Student: The target is Sperm flagellar protein 1-like: MSRLTKLNDMEHLMLNHWLDTHDIKLDHHTRNQFRDALAIARVFEKIHPEVVDLHSYIPRTSVAMMIENWKIFNIRVLTKLNICISQTDMERLAVGAEGAIESLLYDLMVADYSLMMRFDSDKSFNHFDNVD

The starting minibinder is: ELFEAAISLFLSVVEKNKDKFPEALSEEFKEKLKKELKKEYEKGNFEELGKKLGISKSLRELLKAAIEAFKKEEKEEKEKQ

Modelled complex:
Amino acid sequence: MSRLTKLNDMEHLMLNHWLDTHDIKLDHHTRNQFRDALAIARVFEKIHPEVVDLHSYIPRTSVAMMIENWKIFNIRVLTKLNICISQTDMERLAVGAEGAIESLLYDLMVADYSLMMRFDSDKSFNHFDNVD
Amino acid sequence: ELFEAAISLFLSVVEKNKDKFPEALSEEFKEKLKKELKKEYEKGNFEELGKKLGISKSLRELLKAAIEAFKKEEKEEKEKQ
């Protein structure tokens, strides 16, 4: 069972570096946009297009419908990254609760680094030409 | 000082996310990391460090990111002086 946890100062430092690397803005305007999971899906699709299918989403304006988009993002994207967020986490994200989006972005950052191991082809899945 | 903070951040991330970074990090490895990073940090040769430690690309990039984040913080504080 996992939940989004508040980042400490060192984790914020590392996250800010990663955001700059990928030209991800986290300001007053983008924070409001990021209440809807589609906005995060668009950002992450640019980094890992193989993980995100934007066709799964309809833009939402109400908190209730934003939570539905977070459920889709949780099932379709986060499960591929071995990330699990709770209903409470999705509610916090949809209302723009303090620290929620930073915690999610940090988990996505960790996933981004972990996927580099796959692209190094040091496991049999990619090593054997994907013949299965 | 600064490299020790970066090592602490790196190790914390790995320990919290063992499902994503399955490499076992023994106490022997942690001591080797501190020793080798101290030497290579002054030289700036992180390619050699990765070879000496025998860690995956994922862990090398994570370690590099932690170090670079702290170097950027140090640079910004000097520019504000």

All structures and outcomes here are computed predictions about the interface, not measurements.

Rate the binder substitutions A5V/V13K/F21E/F70L: helps, hurts, or neutral?

Tutor: Hurts badly, in the prediction. Binder F21 originally rests against target V110, Y113 and S114, and F70 against target M10 and L13. A5 grazes target M10, and V13 grazes target M14, Y106 and V110. The variant has no reliable placement. Putting two charges beside this largely hydrophobic surface may be responsible, but no substitution is tested alone.

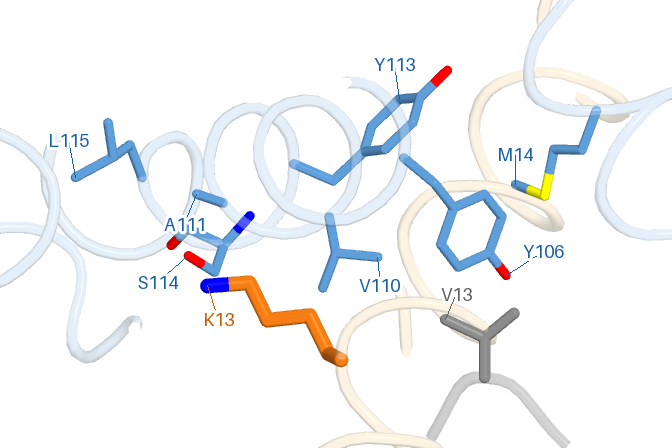
V13K overlaid on the earlier pose near target M14, Y106 and V110, with the old side chain gray, the new orange and target residues blue. These views use one predicted model apiece and draw its polar contacts as dashes; only those that persist from model to model count as bonds in the text.

Student: If we swap in F70A, does the binder hold on any differently?

Tutor: Yes, it is predicted to hold on better. Removing the ring from helix 4 gives up its contacts with target M10 and L13, and the binder shifts. Helix 1 residues L9, S12 and V13 now meet target L13, M10 and M14, respectively. That packing may outweigh the hydrogen bonds that binder K20 and S58 lose to the target backbone at L81 and S114. This becomes the template, the design we build on.

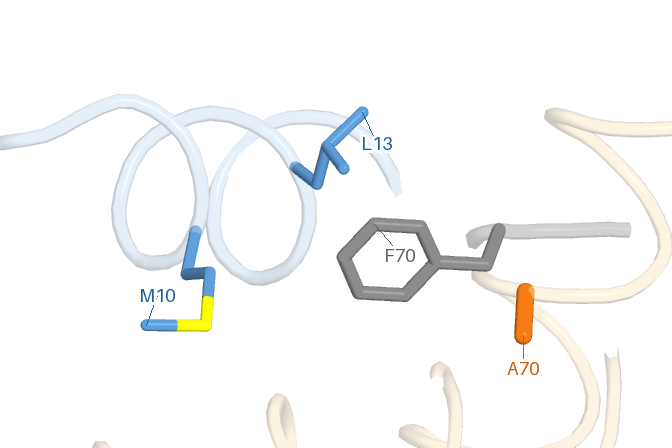
F70A beside target M10 and L13.

Student: Gain, loss or no change from L62Y?

Tutor: A large predicted loss. Binder L62, in helix 4, sits against target Y113. With tyrosine there, no convincing complex forms, perhaps because the larger, rigid ring cannot fit where leucine does.

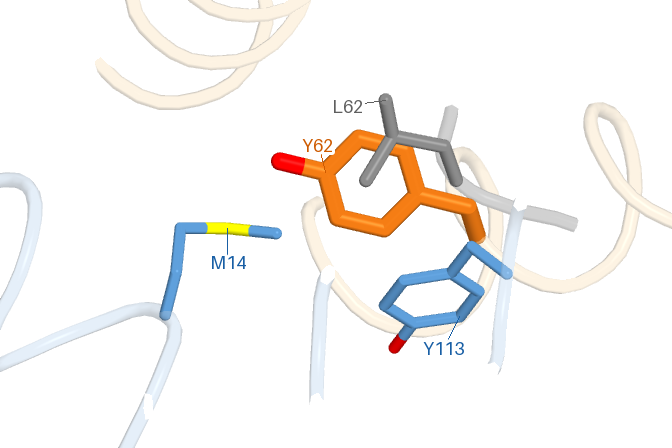
L62Y overlaid on the earlier pose near target M14 and Y113.

Student: Claim: K51I/L62F/A66L/E73W binds better than the template. Agree or disagree?

Tutor: Disagree; it is expected to bind far worse. In the template, L62, A66 and E73 touch target Y113, M14 and L13, respectively, while K51 in helix 3 has no lasting contact. Enlarging three contacting side chains could crowd helix 4 off the target, though the variant's position is too uncertain to tell.

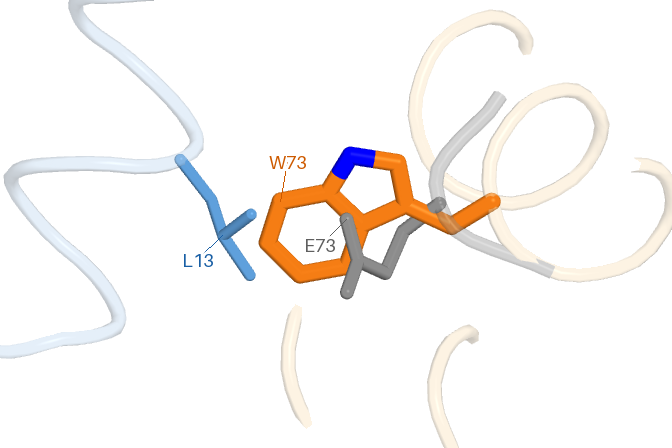
E73W overlaid on the earlier pose near target L13.

Student: In the model, does L62A tighten or loosen the complex?

Tutor: It greatly loosens the modelled complex, leaving no dependable pose. Alanine is probably too short to replace leucine against target Y113. Since tyrosine also fares poorly, this position seems to need leucine's size and shape.

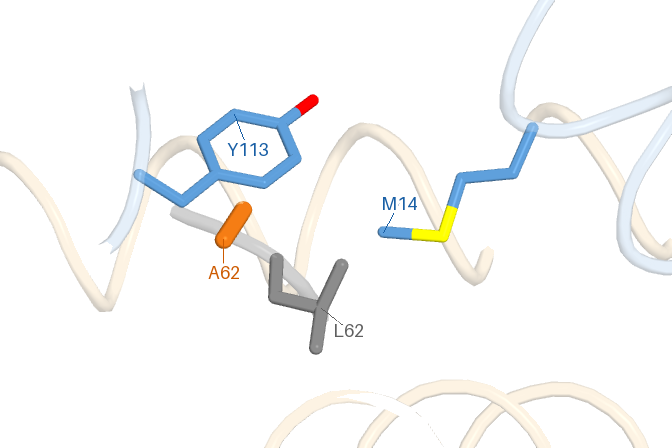
L62A beside target M14 and Y113.

Student: Rate E68D: helps, hurts, or neutral?

Tutor: Neutral, as predicted here. Binder E68, in helix 4, touches target H17 and hydrogen-bonds to it. The shorter aspartate stays in contact but loses the bond, suggesting that the bond adds little. The template keeps E68.

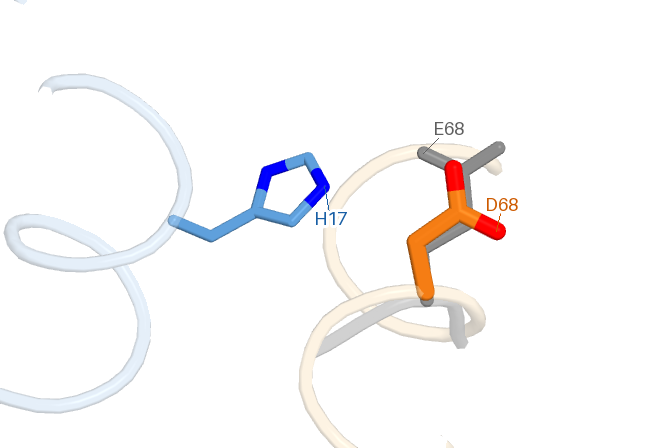
E68D beside target H17.

Student: With L53Y swapped in, does the binder's hold change?

Tutor: Yes, its predicted hold is far weaker, with no trustworthy pose. Binder L53, in helix 3, makes no consistent target contact, so the interface doesn't explain this. Tyrosine might disturb the binder's own fold.

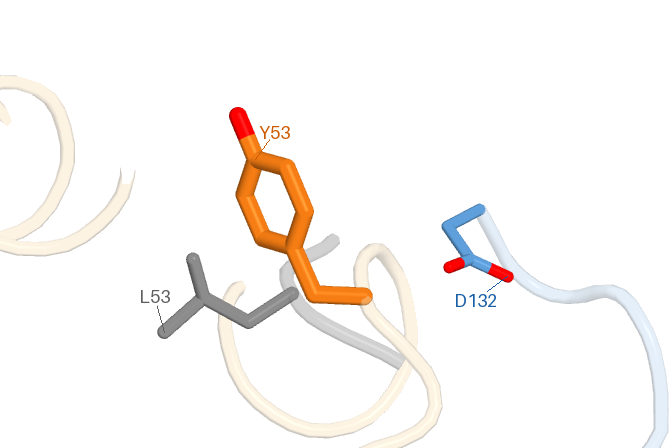
L53Y overlaid on the earlier pose near target D132.

Student: Gain, loss or no change from K16L/A65V?

Tutor: A large computed loss. Binder K16, in helix 1, forms a salt bridge with target E11, and A65, in helix 4, lies against target Y113. The variant cannot be placed reliably. Leucine removes the positive charge and branched valine may crowd the target's ring; either could matter.

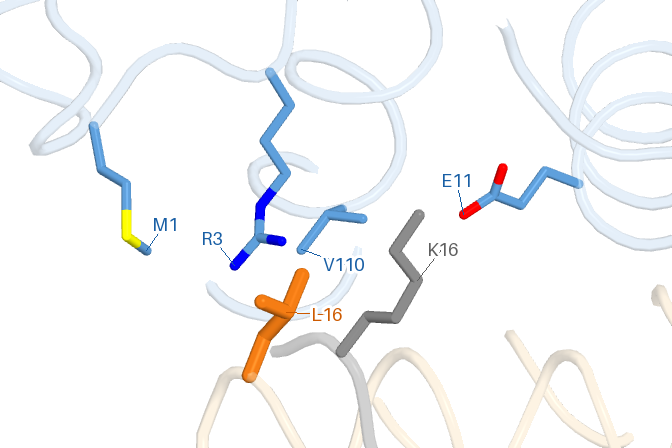
K16L overlaid on the earlier pose near target E11 and V110.

Student: Claim: E73L improves on the template. Agree or disagree?

Tutor: Disagree; predicted binding is about equal. Binder E73 leans on target L13, whereas leucine only brushes it, and binder K16 picks up target Y106. A more hydrophobic side chain need not pack better. E73 stays.

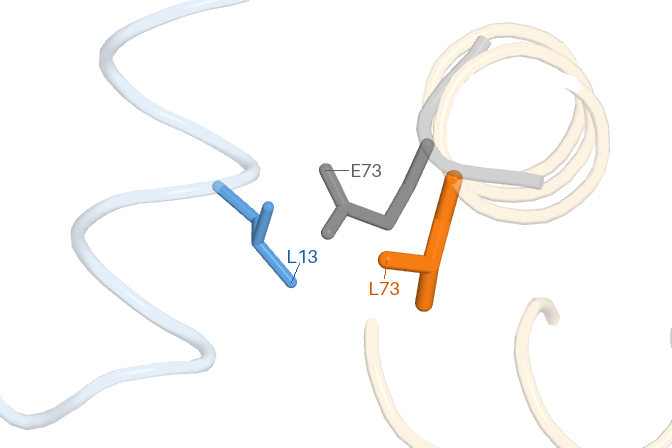
E73L beside target L13.

Student: Does S58Y tighten or loosen the modelled complex?

Tutor: The model has it much looser. Binder S58, in helix 4, hydrogen-bonds to the target backbone at Y113 and M117. Tyrosine lies against target M116, M117 and D120 but makes neither bond. Its hydroxyl probably sits too far out, and the packing apparently cannot compensate.

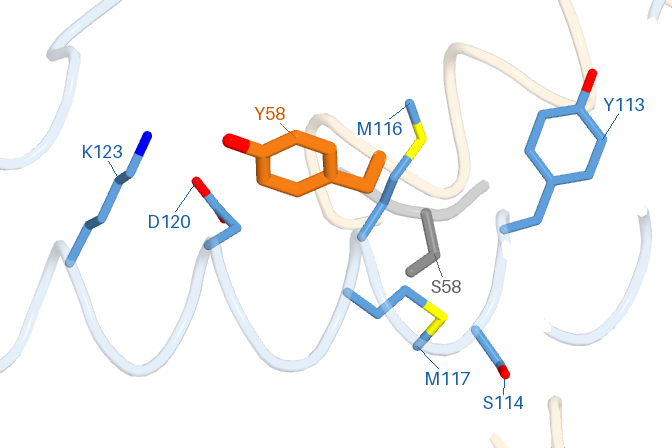
S58Y among target Y113, M116, M117 and D120.

Student: Rate K57R/A69V: helps, hurts, or neutral?

Tutor: Helps, by the prediction. In helix 4, A69 reaches only target H17, while valine also reaches L13 and M14, plausibly filling a hydrophobic gap. Binder K57 skims target M116 and D120, whereas arginine settles against M116. This round cannot divide the credit, and both substitutions enter the template.

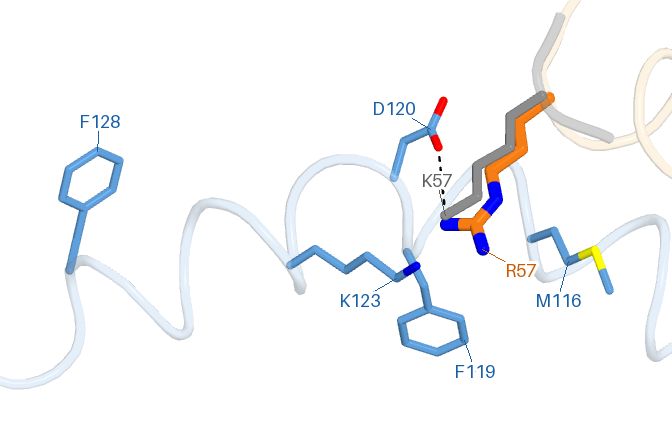
K57R near target M116 and D120.

Student: If we swap in G50A/E73L, is the hold any different?

Tutor: Not really; the predicted hold is much the same. Binder position 50, in helix 3, has no stable target contact either way, and leucine at 73 meets target L13 as glutamate does. Neither substitution is kept.

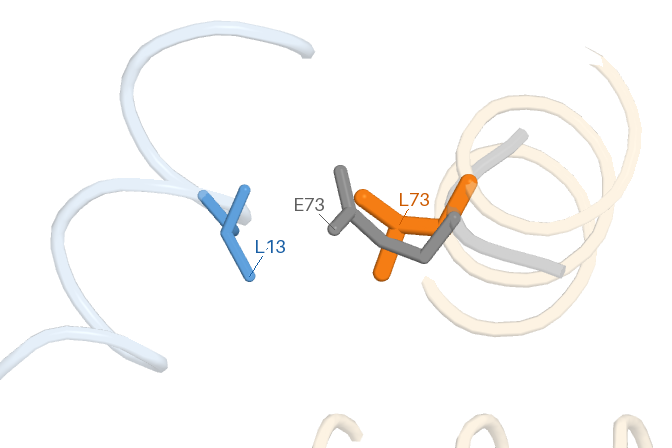
E73L next to target L13.

Student: Gain, loss or no change from F3Y/A5L/S8A/L11Y?

Tutor: A predicted gain. All four lie in helix 1. Binder S8 only grazes target M10, while alanine packs against it, a reasonable match for nonpolar methionine. The other three lack persistent target contacts before and after. Elsewhere, binder K16 gains target Y106, and binder F21 loses target S114. A8 may contribute, but so may changes within the binder. All four join the template.

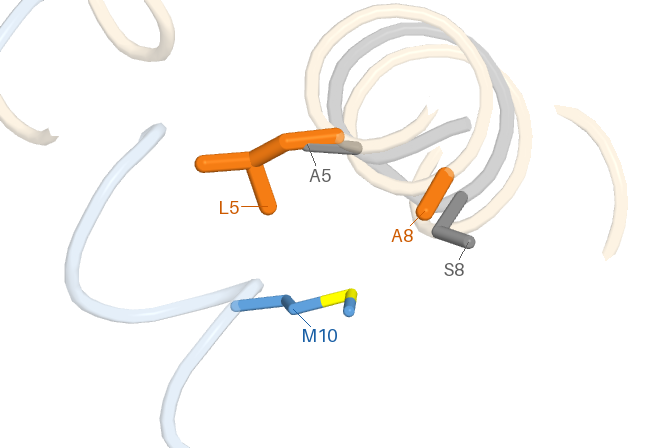
S8A and A5L near target M10.

Student: Claim: E68D makes this template a better binder. Agree or disagree?

Tutor: Disagree; it is computed to be about equal. Aspartate again touches target H17 without glutamate's hydrogen bond, so that bond looks dispensable here too. E68 remains.

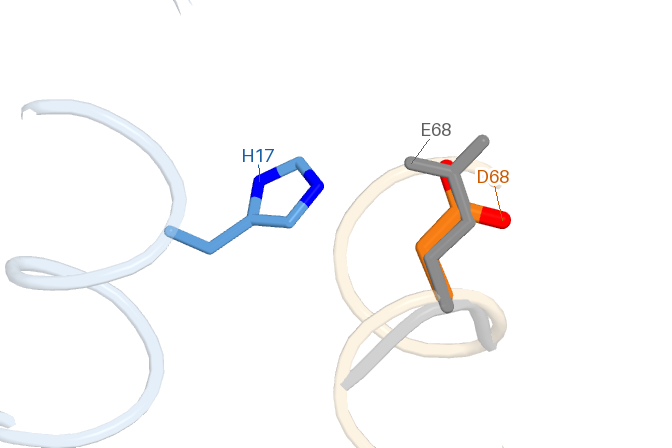
E68D next to target H17.

Student: In the model, does I55M tighten or loosen the complex?

Tutor: Neither; modelled binding is essentially unchanged. Neither side chain at this loop position steadily engages the target. A salt bridge appears between binder K72 and target D20 without evident benefit, so I55 stays.

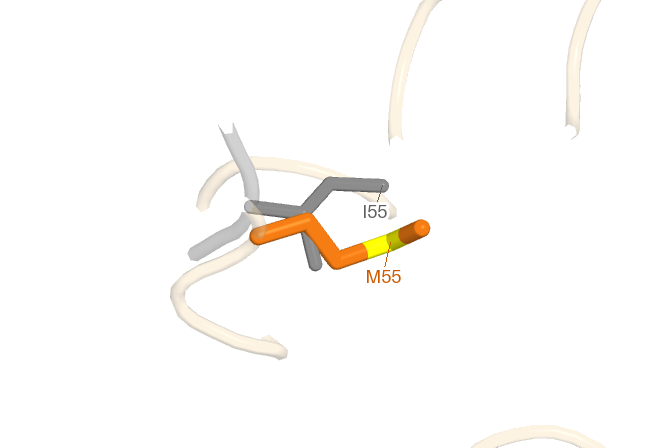
I55M, with no target residue close enough to draw.

Student: Rate L2E: helps, hurts, or neutral?

Tutor: Neutral in the prediction. This helix 1 position has no regular target contact with either residue. Binder R57 gains a salt bridge to target D120, but such pairs often add little when exposed to water. The template keeps L2.

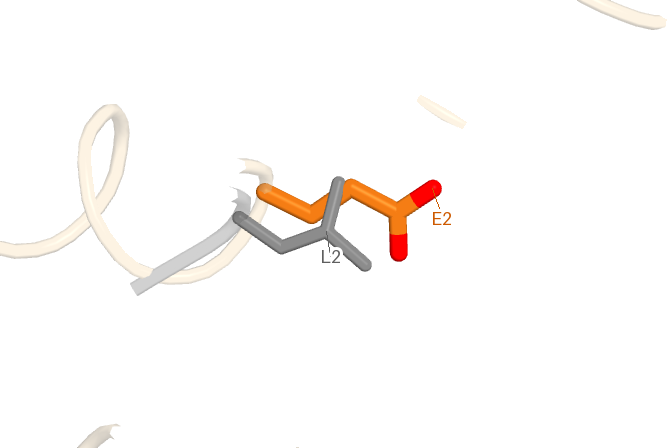
L2E, with no target residue close enough to draw.

Student: Which design comes out best overall?

Tutor: The one carrying F3Y/A5L/S8A/L11Y/K57R/A69V/F70A, which has a confidently modelled interface and is predicted to bind far better than the start: ELYELAIALFYSVVEKNKDKFPEALSEEFKEKLKKELKKEYEKGNFEELGKKLGISRSLRELLKAAIEVAKKEEKEEKEKQ

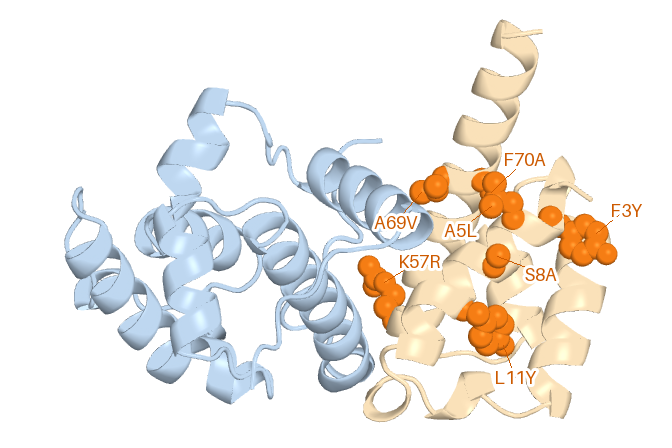
The final complex, with the target pale blue, the binder pale orange and side chains that differ from the start as orange spheres.

Student: What does this target want from a binder?

Tutor: The predictions favor closely fitted, mostly nonpolar packing. Binder A8, L9, S12 and V13 in helix 1, with A66 and V69 in helix 4, cover target M10, L13, M14 and H17. Binder F21, in a loop, lays its aromatic ring against target V110 and Y113. Single substitutions give the clearest preferences: leucine at binder 62 against target Y113, serine at 58 for hydrogen bonds to the target backbone, and alanine over phenylalanine at 70.

Lysine at binder 16, paired with target E11, and arginine at 57, against target M116, also look favorable, though their evidence, like that for A8, F21 and V69, comes from combined substitutions. Binder positions 2, 50, 55, 68 and 73 tolerate the changes tried. The predictions argue against an aromatic or alanine at 62 and tyrosine at 53 or 58 and, less certainly, against charges at 13 and 21 or extra bulk at 65 and 66.